User: The target is UPF0178 protein YqxD from Marinococcus.

Target sequence: MTKKEPTVYVDADACPHKETIDTWGADKNMAIVFVASSAHASNKMYEAETVMVENEPEAADMYIWNHVSAGDLVIADDHGLAAIALEKGASVLSFRGKRWKKGDEEWLLAGRYAGVLAKQGKQRVKGPKAISPEERQRFFEGLKVFETGDSASKW

Starting minibinder: SVEGMTEEEAIEELMRQIERLPPEAQRFFRRLVRRLRRFGAINKETYEIVSRLIEKFERGVRRMQ

Co-folded model of the target and the binder:
């Protein structure tokens, strides 16, 4: 039995790497779906499919939750979306290049709890920062690891 | 519905499970349940997924303490 080819779902409204993902997908013949709201529609034309969802909070999350399957990749920073995707057997790549796989849900969720404890110790957690060059490289490395396909263990 | 539960009963059960968690974790999971409810997506699959995530989170918190 041949394995089903993976699909890559991208939370496109928030993702800073759309051109990189599109170029990589075209080059590797990867099935990619950018999920975007109508309020953030881009005038850029990508090779990847774009699915438009209603401009409602978390509508993109719901689309991805309904369509993601085991073996797929989700590119997103939202921890709720990430946890659901992992539980369904997909892989997750954060915008900063963090790679998560099935079985990591406990650690992903525990890491959020640790951030809460730091706030209780009155240590302020800064808001999002621009993606560093190192984080961009880590993100691209995640795409390269995922494309090898034959061994999910390399994730 | 899950084993004869209505959507409302499934939501109530998830909320009871969530109350065992620390307050900030409760915010996280209540938001997940609200998303599913908002989109009419409380069903057997999603109930089981969220319930398992709550359990995994509880285990993760215990290990950190």
């Amino acid at each position: 039995m041949t394995k089903k080819e993976p699909t890559v779902y991208v939370d496109a409204d928030a993702c800073p790497h759309k051109e990189t993902i599109d170029t990589w997908g075209a080059d590797k013949n990867m099935a990619i779906v950018f999920v975007a709201s109508s309020a953030h529609a881009s005038n850029k034309m990508y090779e990847a499919e774009t699915v438009m969802v209603e401009n409602e909070p978390e509508a993109a999350d719901m689309y991805i939750w309904n369509h993601v399957s085991a073996g797929d990749l989700v590119i997103a920073d939202d921890h709720g979306l990430a946890a659901i995707a992992l539980e369904k057997g997909a892989s997750v790549l954060s915008f900063r290049g963090k790679r998560w796989k099935k079985g990591d849900e406990e650690w992903l969720l525990a890491g959020r709890y640790a951030g809460v404890l730091a706030k209780q110790g009155k240590q302020r957690v800064k808001g999002p920062k621009a993606i560093s060059p190192e984080e961009r490289q880590r993100f691209f490395e995640g795409l390269k690891v995922f494309e090898t396909g034959d061994s999910a263990s390399k994730w | 519905s899950v084993e004869g539960m209505t959507e409302e009963e499934a939501i109530e059960e998830l909320m009871r499970q969530i109350e065992r968690l620390p307050p900030e974790a409760q915010r996280f999971f209540r938001r997940l349940v609200r998303r599913l409810r908002r989109f009419g997506a409380i069903n057997k699959e999603t109930y089981e997924i969220v319930s398992r995530l709550i359990e995994k989170f509880e285990r993760g918190v215990r290990r950190m303490q």

All structures and outcomes here are computed predictions, untested by experiment.

How would you describe the impact of the binder substitution P22→E on binding?

Advisor: Negligible, most likely. The loop proline rests against target Y113, which glutamate only grazes, and binder F39 loses contact with target E58. Neither loss seems to matter much, and the starting design remains the running best.

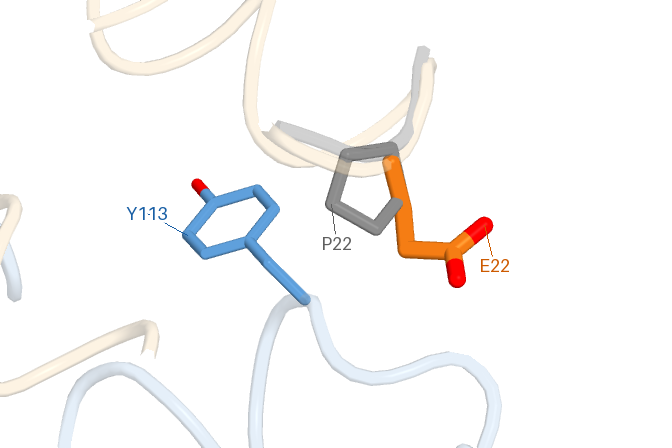
P22→E beside target Y113, with the old side chain gray, the new one orange and target residues blue. In every panel, a dashed line is a polar contact in that particular model; the description keeps to bonds found in a majority of the models.

User: Does V61→L favour or disfavour binding?

Advisor: It is predicted to favour binding, and this variant becomes the running best. Both side chains meet target Y113 from helix 3, but the longer leucine may fit the ring better. Elsewhere, binder R38 gains a hydrogen bond to the target's P57 backbone and binder R63 reaches target W107, while binder F28 leaves target R112.

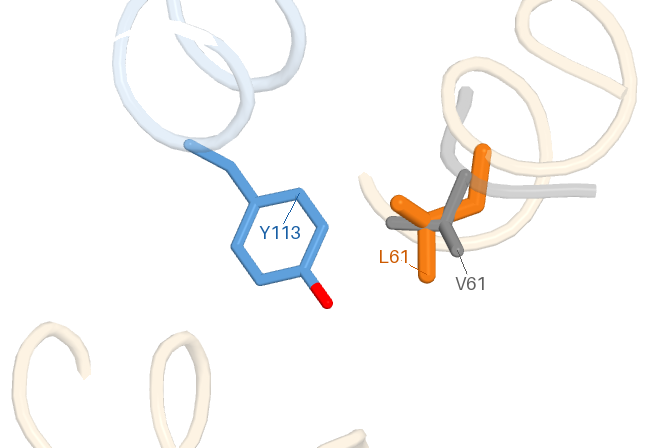
V61→L with target Y113.

User: With E24→N, would the binder hold on more firmly?

Advisor: No, less firmly, by prediction, so E24 stays. This helix 2 glutamate lies against target Y113 and L117 and hydrogen-bonds to Q120. Asparagine contacts target V116 instead, probably being too short to keep that bond.

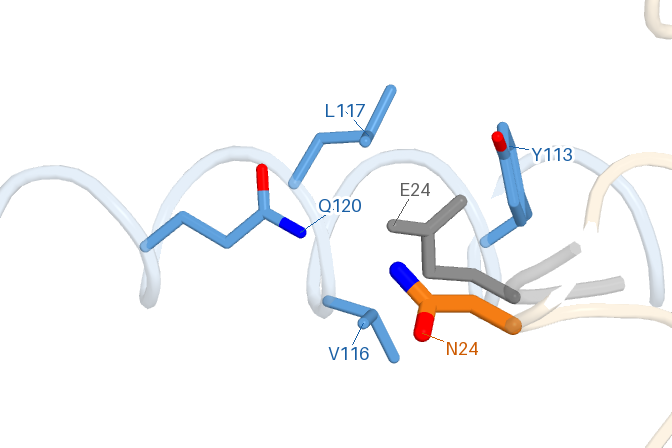
E24→N with target Y113, V116, L117 and Q120.

User: What impact does G60→A have?

Advisor: Positive, most likely, and A60 joins the running best. Either residue only brushes target E106 and A110, so the gain may come from alanine steadying helix 3. Binder F29 and L32 also settle against target L109 and G80 respectively, while binder M64 leaves target A110 and A114.

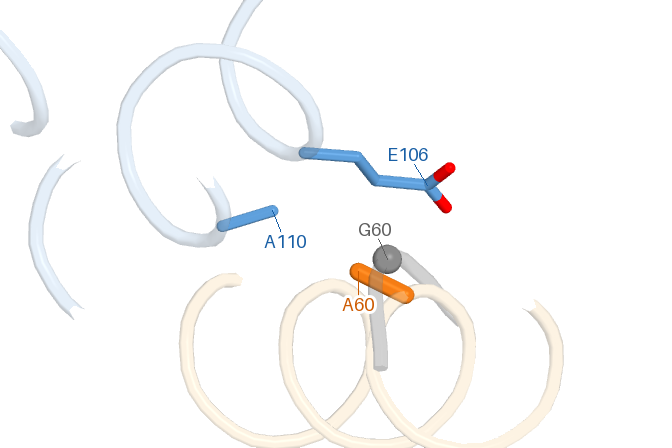
G60→A near target E106 and A110.

User: Comment on whether F57→R together with L61→M favours binding.

Advisor: The pair strongly disfavours predicted binding and is dropped. Binder F57 normally covers target L109 and Y113, with binder L61 also against Y113, but this variant cannot be placed reliably on the target. Putting a charge on that hydrophobic patch is a plausible cause, though the two effects cannot be separated.

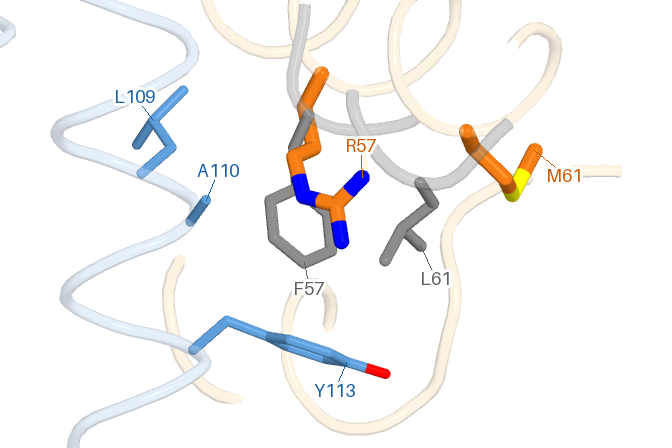
F57→R and L61→M with target L109, A110 and Y113.

User: Would R35→E give a firmer hold?

Advisor: No, a far weaker one is predicted, so R35 stays. From helix 2, the arginine forms salt bridges with target E58, D61 and D78. Glutamate would face that acidic cluster with a negative charge of its own, which may explain why no dependable bound structure emerges.

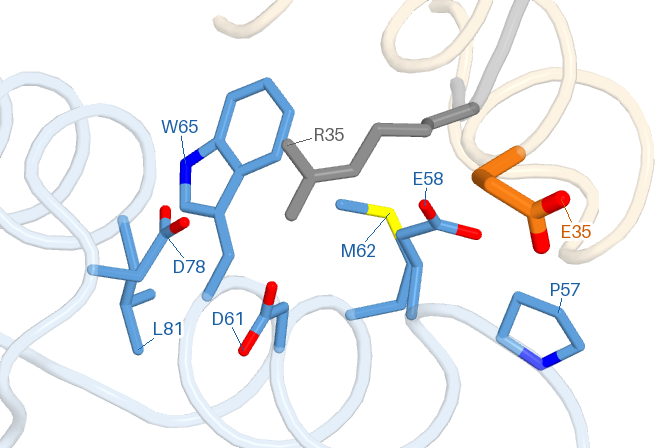
R35→E amid target residues including E58, D61 and D78.

User: How would you describe the impact of R35→Y with I49→R?

Advisor: Strongly negative, most likely, and neither is kept. Tyrosine cannot replace the arginine's salt bridges, and position 49 on helix 3 trades a hydrophobic side chain, nestled against target I84, E87 and K88, for a charged one. The binder's placement becomes uncertain, and either substitution could be responsible.

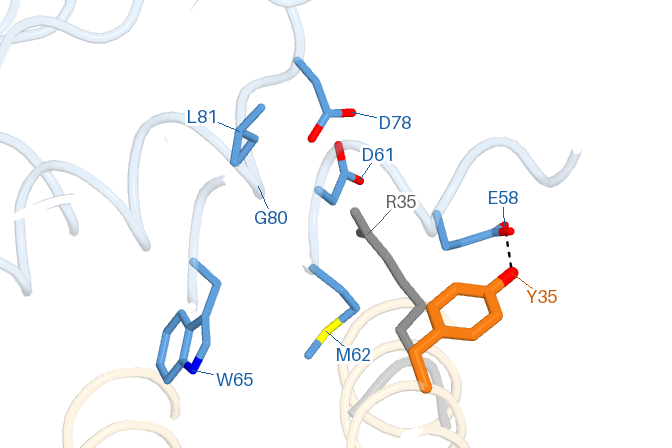
R35→Y with nearby target residues, including E58, D61 and D78.

User: Does F57→Y favour or disfavour binding?

Advisor: It strongly disfavours binding in the prediction, so F57 stays. Tyrosine still meets target L109 and Y113, but binder E24 and A25 both lose Y113, and E24 also loses target L117. The added hydroxyl may fit poorly here and displace the neighbouring helix.

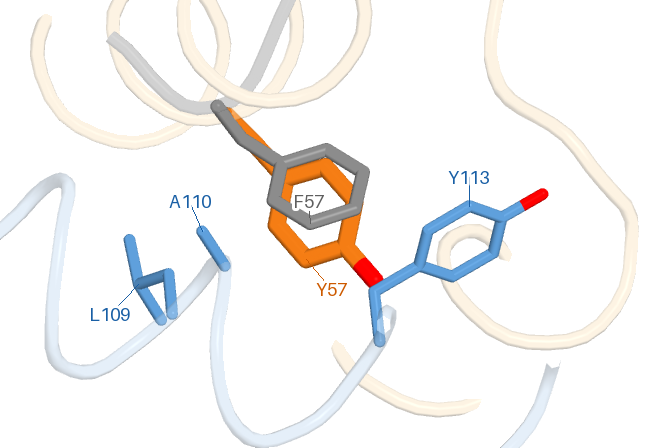
F57→Y with target L109, A110 and Y113.

User: With T6→D, would the binder hold on more firmly?

Advisor: No, it is expected to hold about as firmly, and T6 stays. Neither residue makes lasting contact with the target from this loop, so the added charge probably has little to act on.

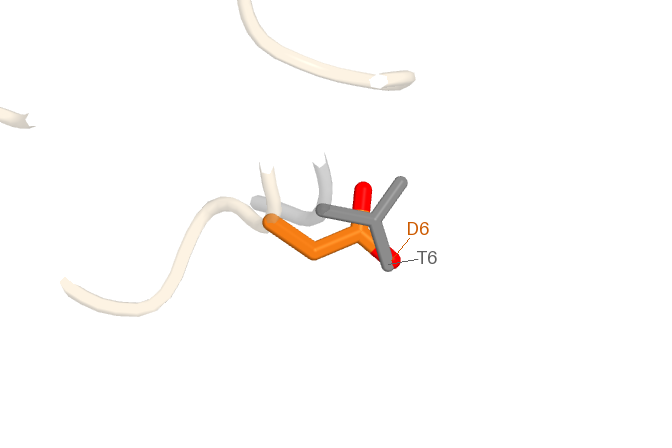
T6→D, with no target residue close enough to draw.

User: What is the impact of F39→Q?

Advisor: Strongly negative, most likely, so F39 stays. Its ring spans target E58, A59 and M62, whereas glutamine keeps only M62. Along the same helix, binder E24, F29 and L32 lose target L117, L109 and G80 respectively, suggesting that the broad nonpolar ring helps seat all of helix 2.

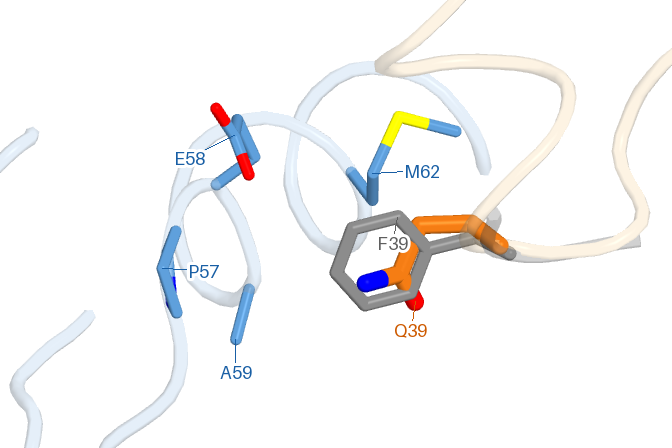
F39→Q with target P57, E58, A59 and M62.

User: Comment on whether R31→K favours binding.

Advisor: It is predicted neither to help nor to hurt, and the running best is unchanged. This helix 2 arginine forms salt bridges with target E58 and D78, while lysine merely skims E58. Those bridges therefore appear dispensable.

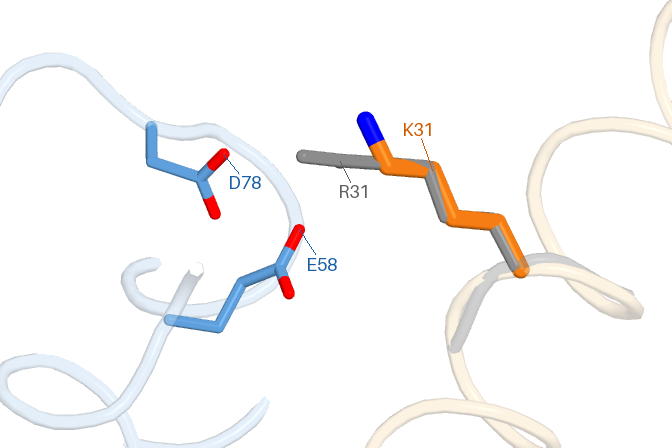
R31→K with target E58 and D78.

User: Would L32→I tighten the hold?

Advisor: No, the modelled hold is about the same, and L32 stays. Leucine touches target W65, G80 and I84 from helix 2, and isoleucine retains only G80. A similarly sized hydrophobic side chain seems to suffice.

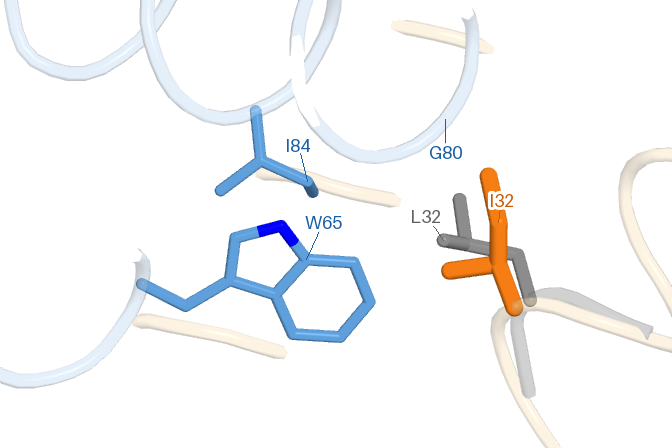
L32→I with target W65, G80 and I84.

User: How would you describe the impact of F57→W?

Advisor: Strongly negative, most likely, so F57 stays again. Tryptophan keeps target L109 and Y113 and adds R112, but binder E24 loses target Y113, L117 and its hydrogen bond to Q120. As with tyrosine, a larger ring seems to disturb the contacts of helix 2.

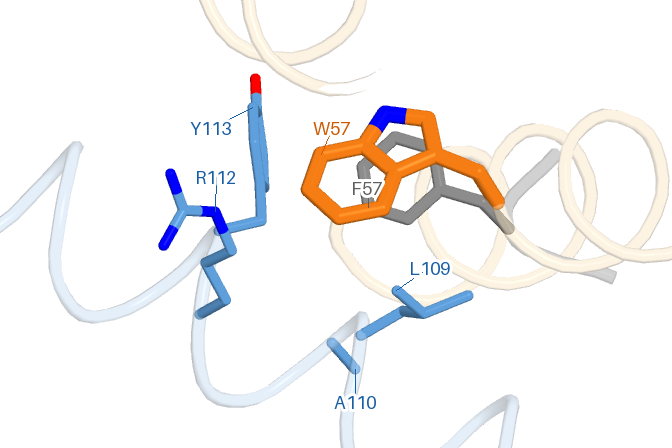
F57→W with target L109, A110, R112 and Y113.

User: Does P22→Q with R31→Q favour or disfavour binding?

Advisor: The pair is predicted to disfavour it strongly and is discarded. Q22 keeps the proline's contact with target Y113 and adds a hydrogen bond to it, while Q31 gives up the salt bridges to target E58 and D78. Binder L32 and I49 also lose target G80 and I84 respectively. Both positions tolerate other substitutions, so the cause is unclear.

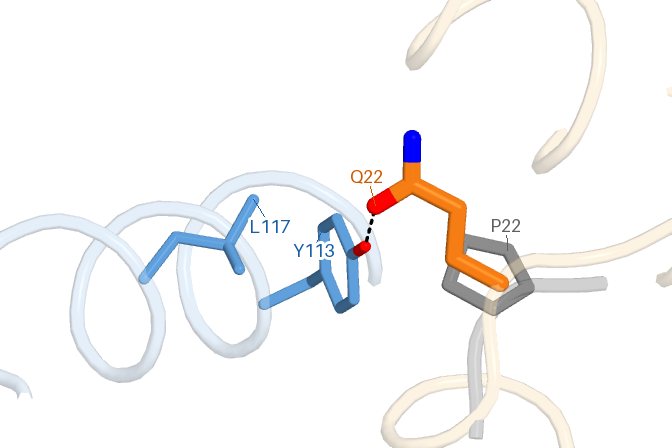
P22→Q with target Y113 and L117.

User: With A25→G and R31→E, would the binder hold on more firmly?

Advisor: Yes, more firmly, by prediction, and both enter the running best. On helix 2, glycine loses most of alanine's contact with target Y113, and E31 replaces the salt bridges with a negative charge near target E58. Neither change explains a gain. However, binder R34 now pairs with E58 and binder L36 reaches target I84, which may compensate. Neither substitution can be credited alone.

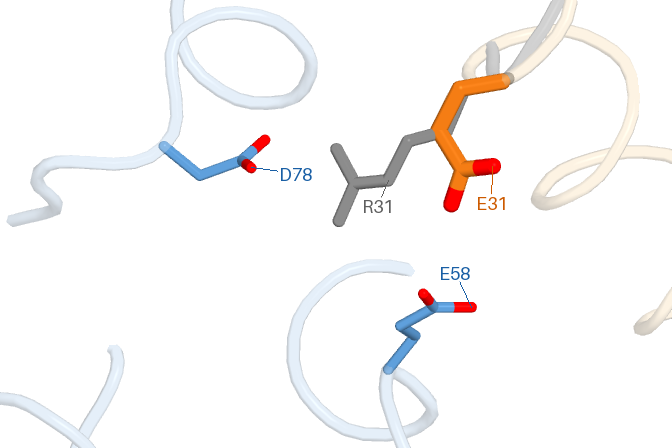
R31→E with target E58 and D78.

User: What impact does R52→Y have?

Advisor: Strongly negative, most likely, so R52 stays. The helix 3 arginine forms a salt bridge with target E87, which uncharged tyrosine cannot do. The variant has no trustworthy bound arrangement, suggesting that this charge pair matters.

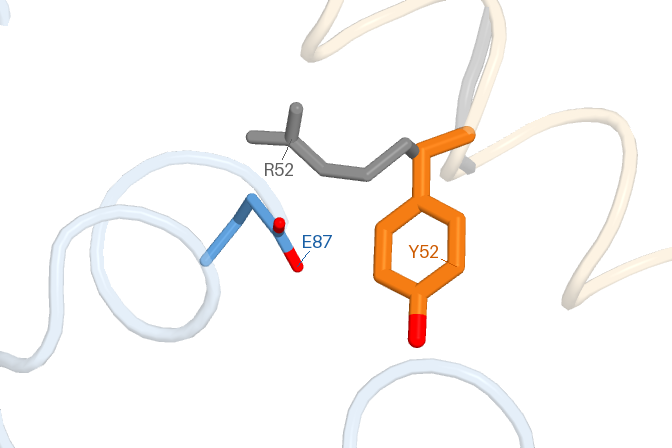
R52→Y with target E87.

User: Which design comes out best, and what does this target want from a binder?

Advisor: The best carries A25→G, R31→E, G60→A and V61→L. It is predicted to bind far better than the starting design, with a confidently modelled interface.

Final sequence: SVEGMTEEEAIEELMRQIERLPPEGQRFFRELVRRLRRFGAINKETYEIVSRLIEKFERALRRMQ

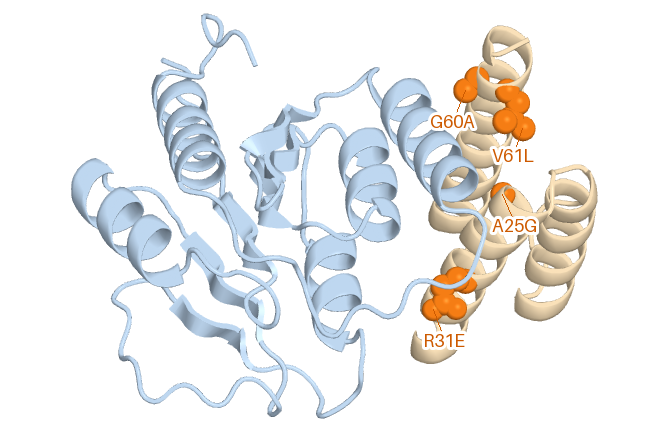
The final complex, with the target pale blue, the binder pale orange and side chains that differ from the start as orange spheres.

The predictions favour a hydrophobic face on helices 2 and 3. That means phenylalanine at binder position 57 against target L109 and Y113, leucine at 61 against Y113, and phenylalanine at 39 over target A59 and M62. Binder F28, L36, I49 and L53 fill out this face, though none is varied alone. Leucine or isoleucine serves at 32, and alanine is preferred to glycine at 60.

Among polar binder residues, they favour arginine at 35 facing the acidic cluster around target D78, arginine at 52 paired with target E87, and glutamate at 24 reaching target Q120. Position 31 need not be positive, at least alongside G25.

They argue against larger rings at 57, glutamine at 39, a shorter side chain at 24, and giving up the positive charge at 35 or 52. An extra local contact is little guide when neighbouring binder residues lose theirs.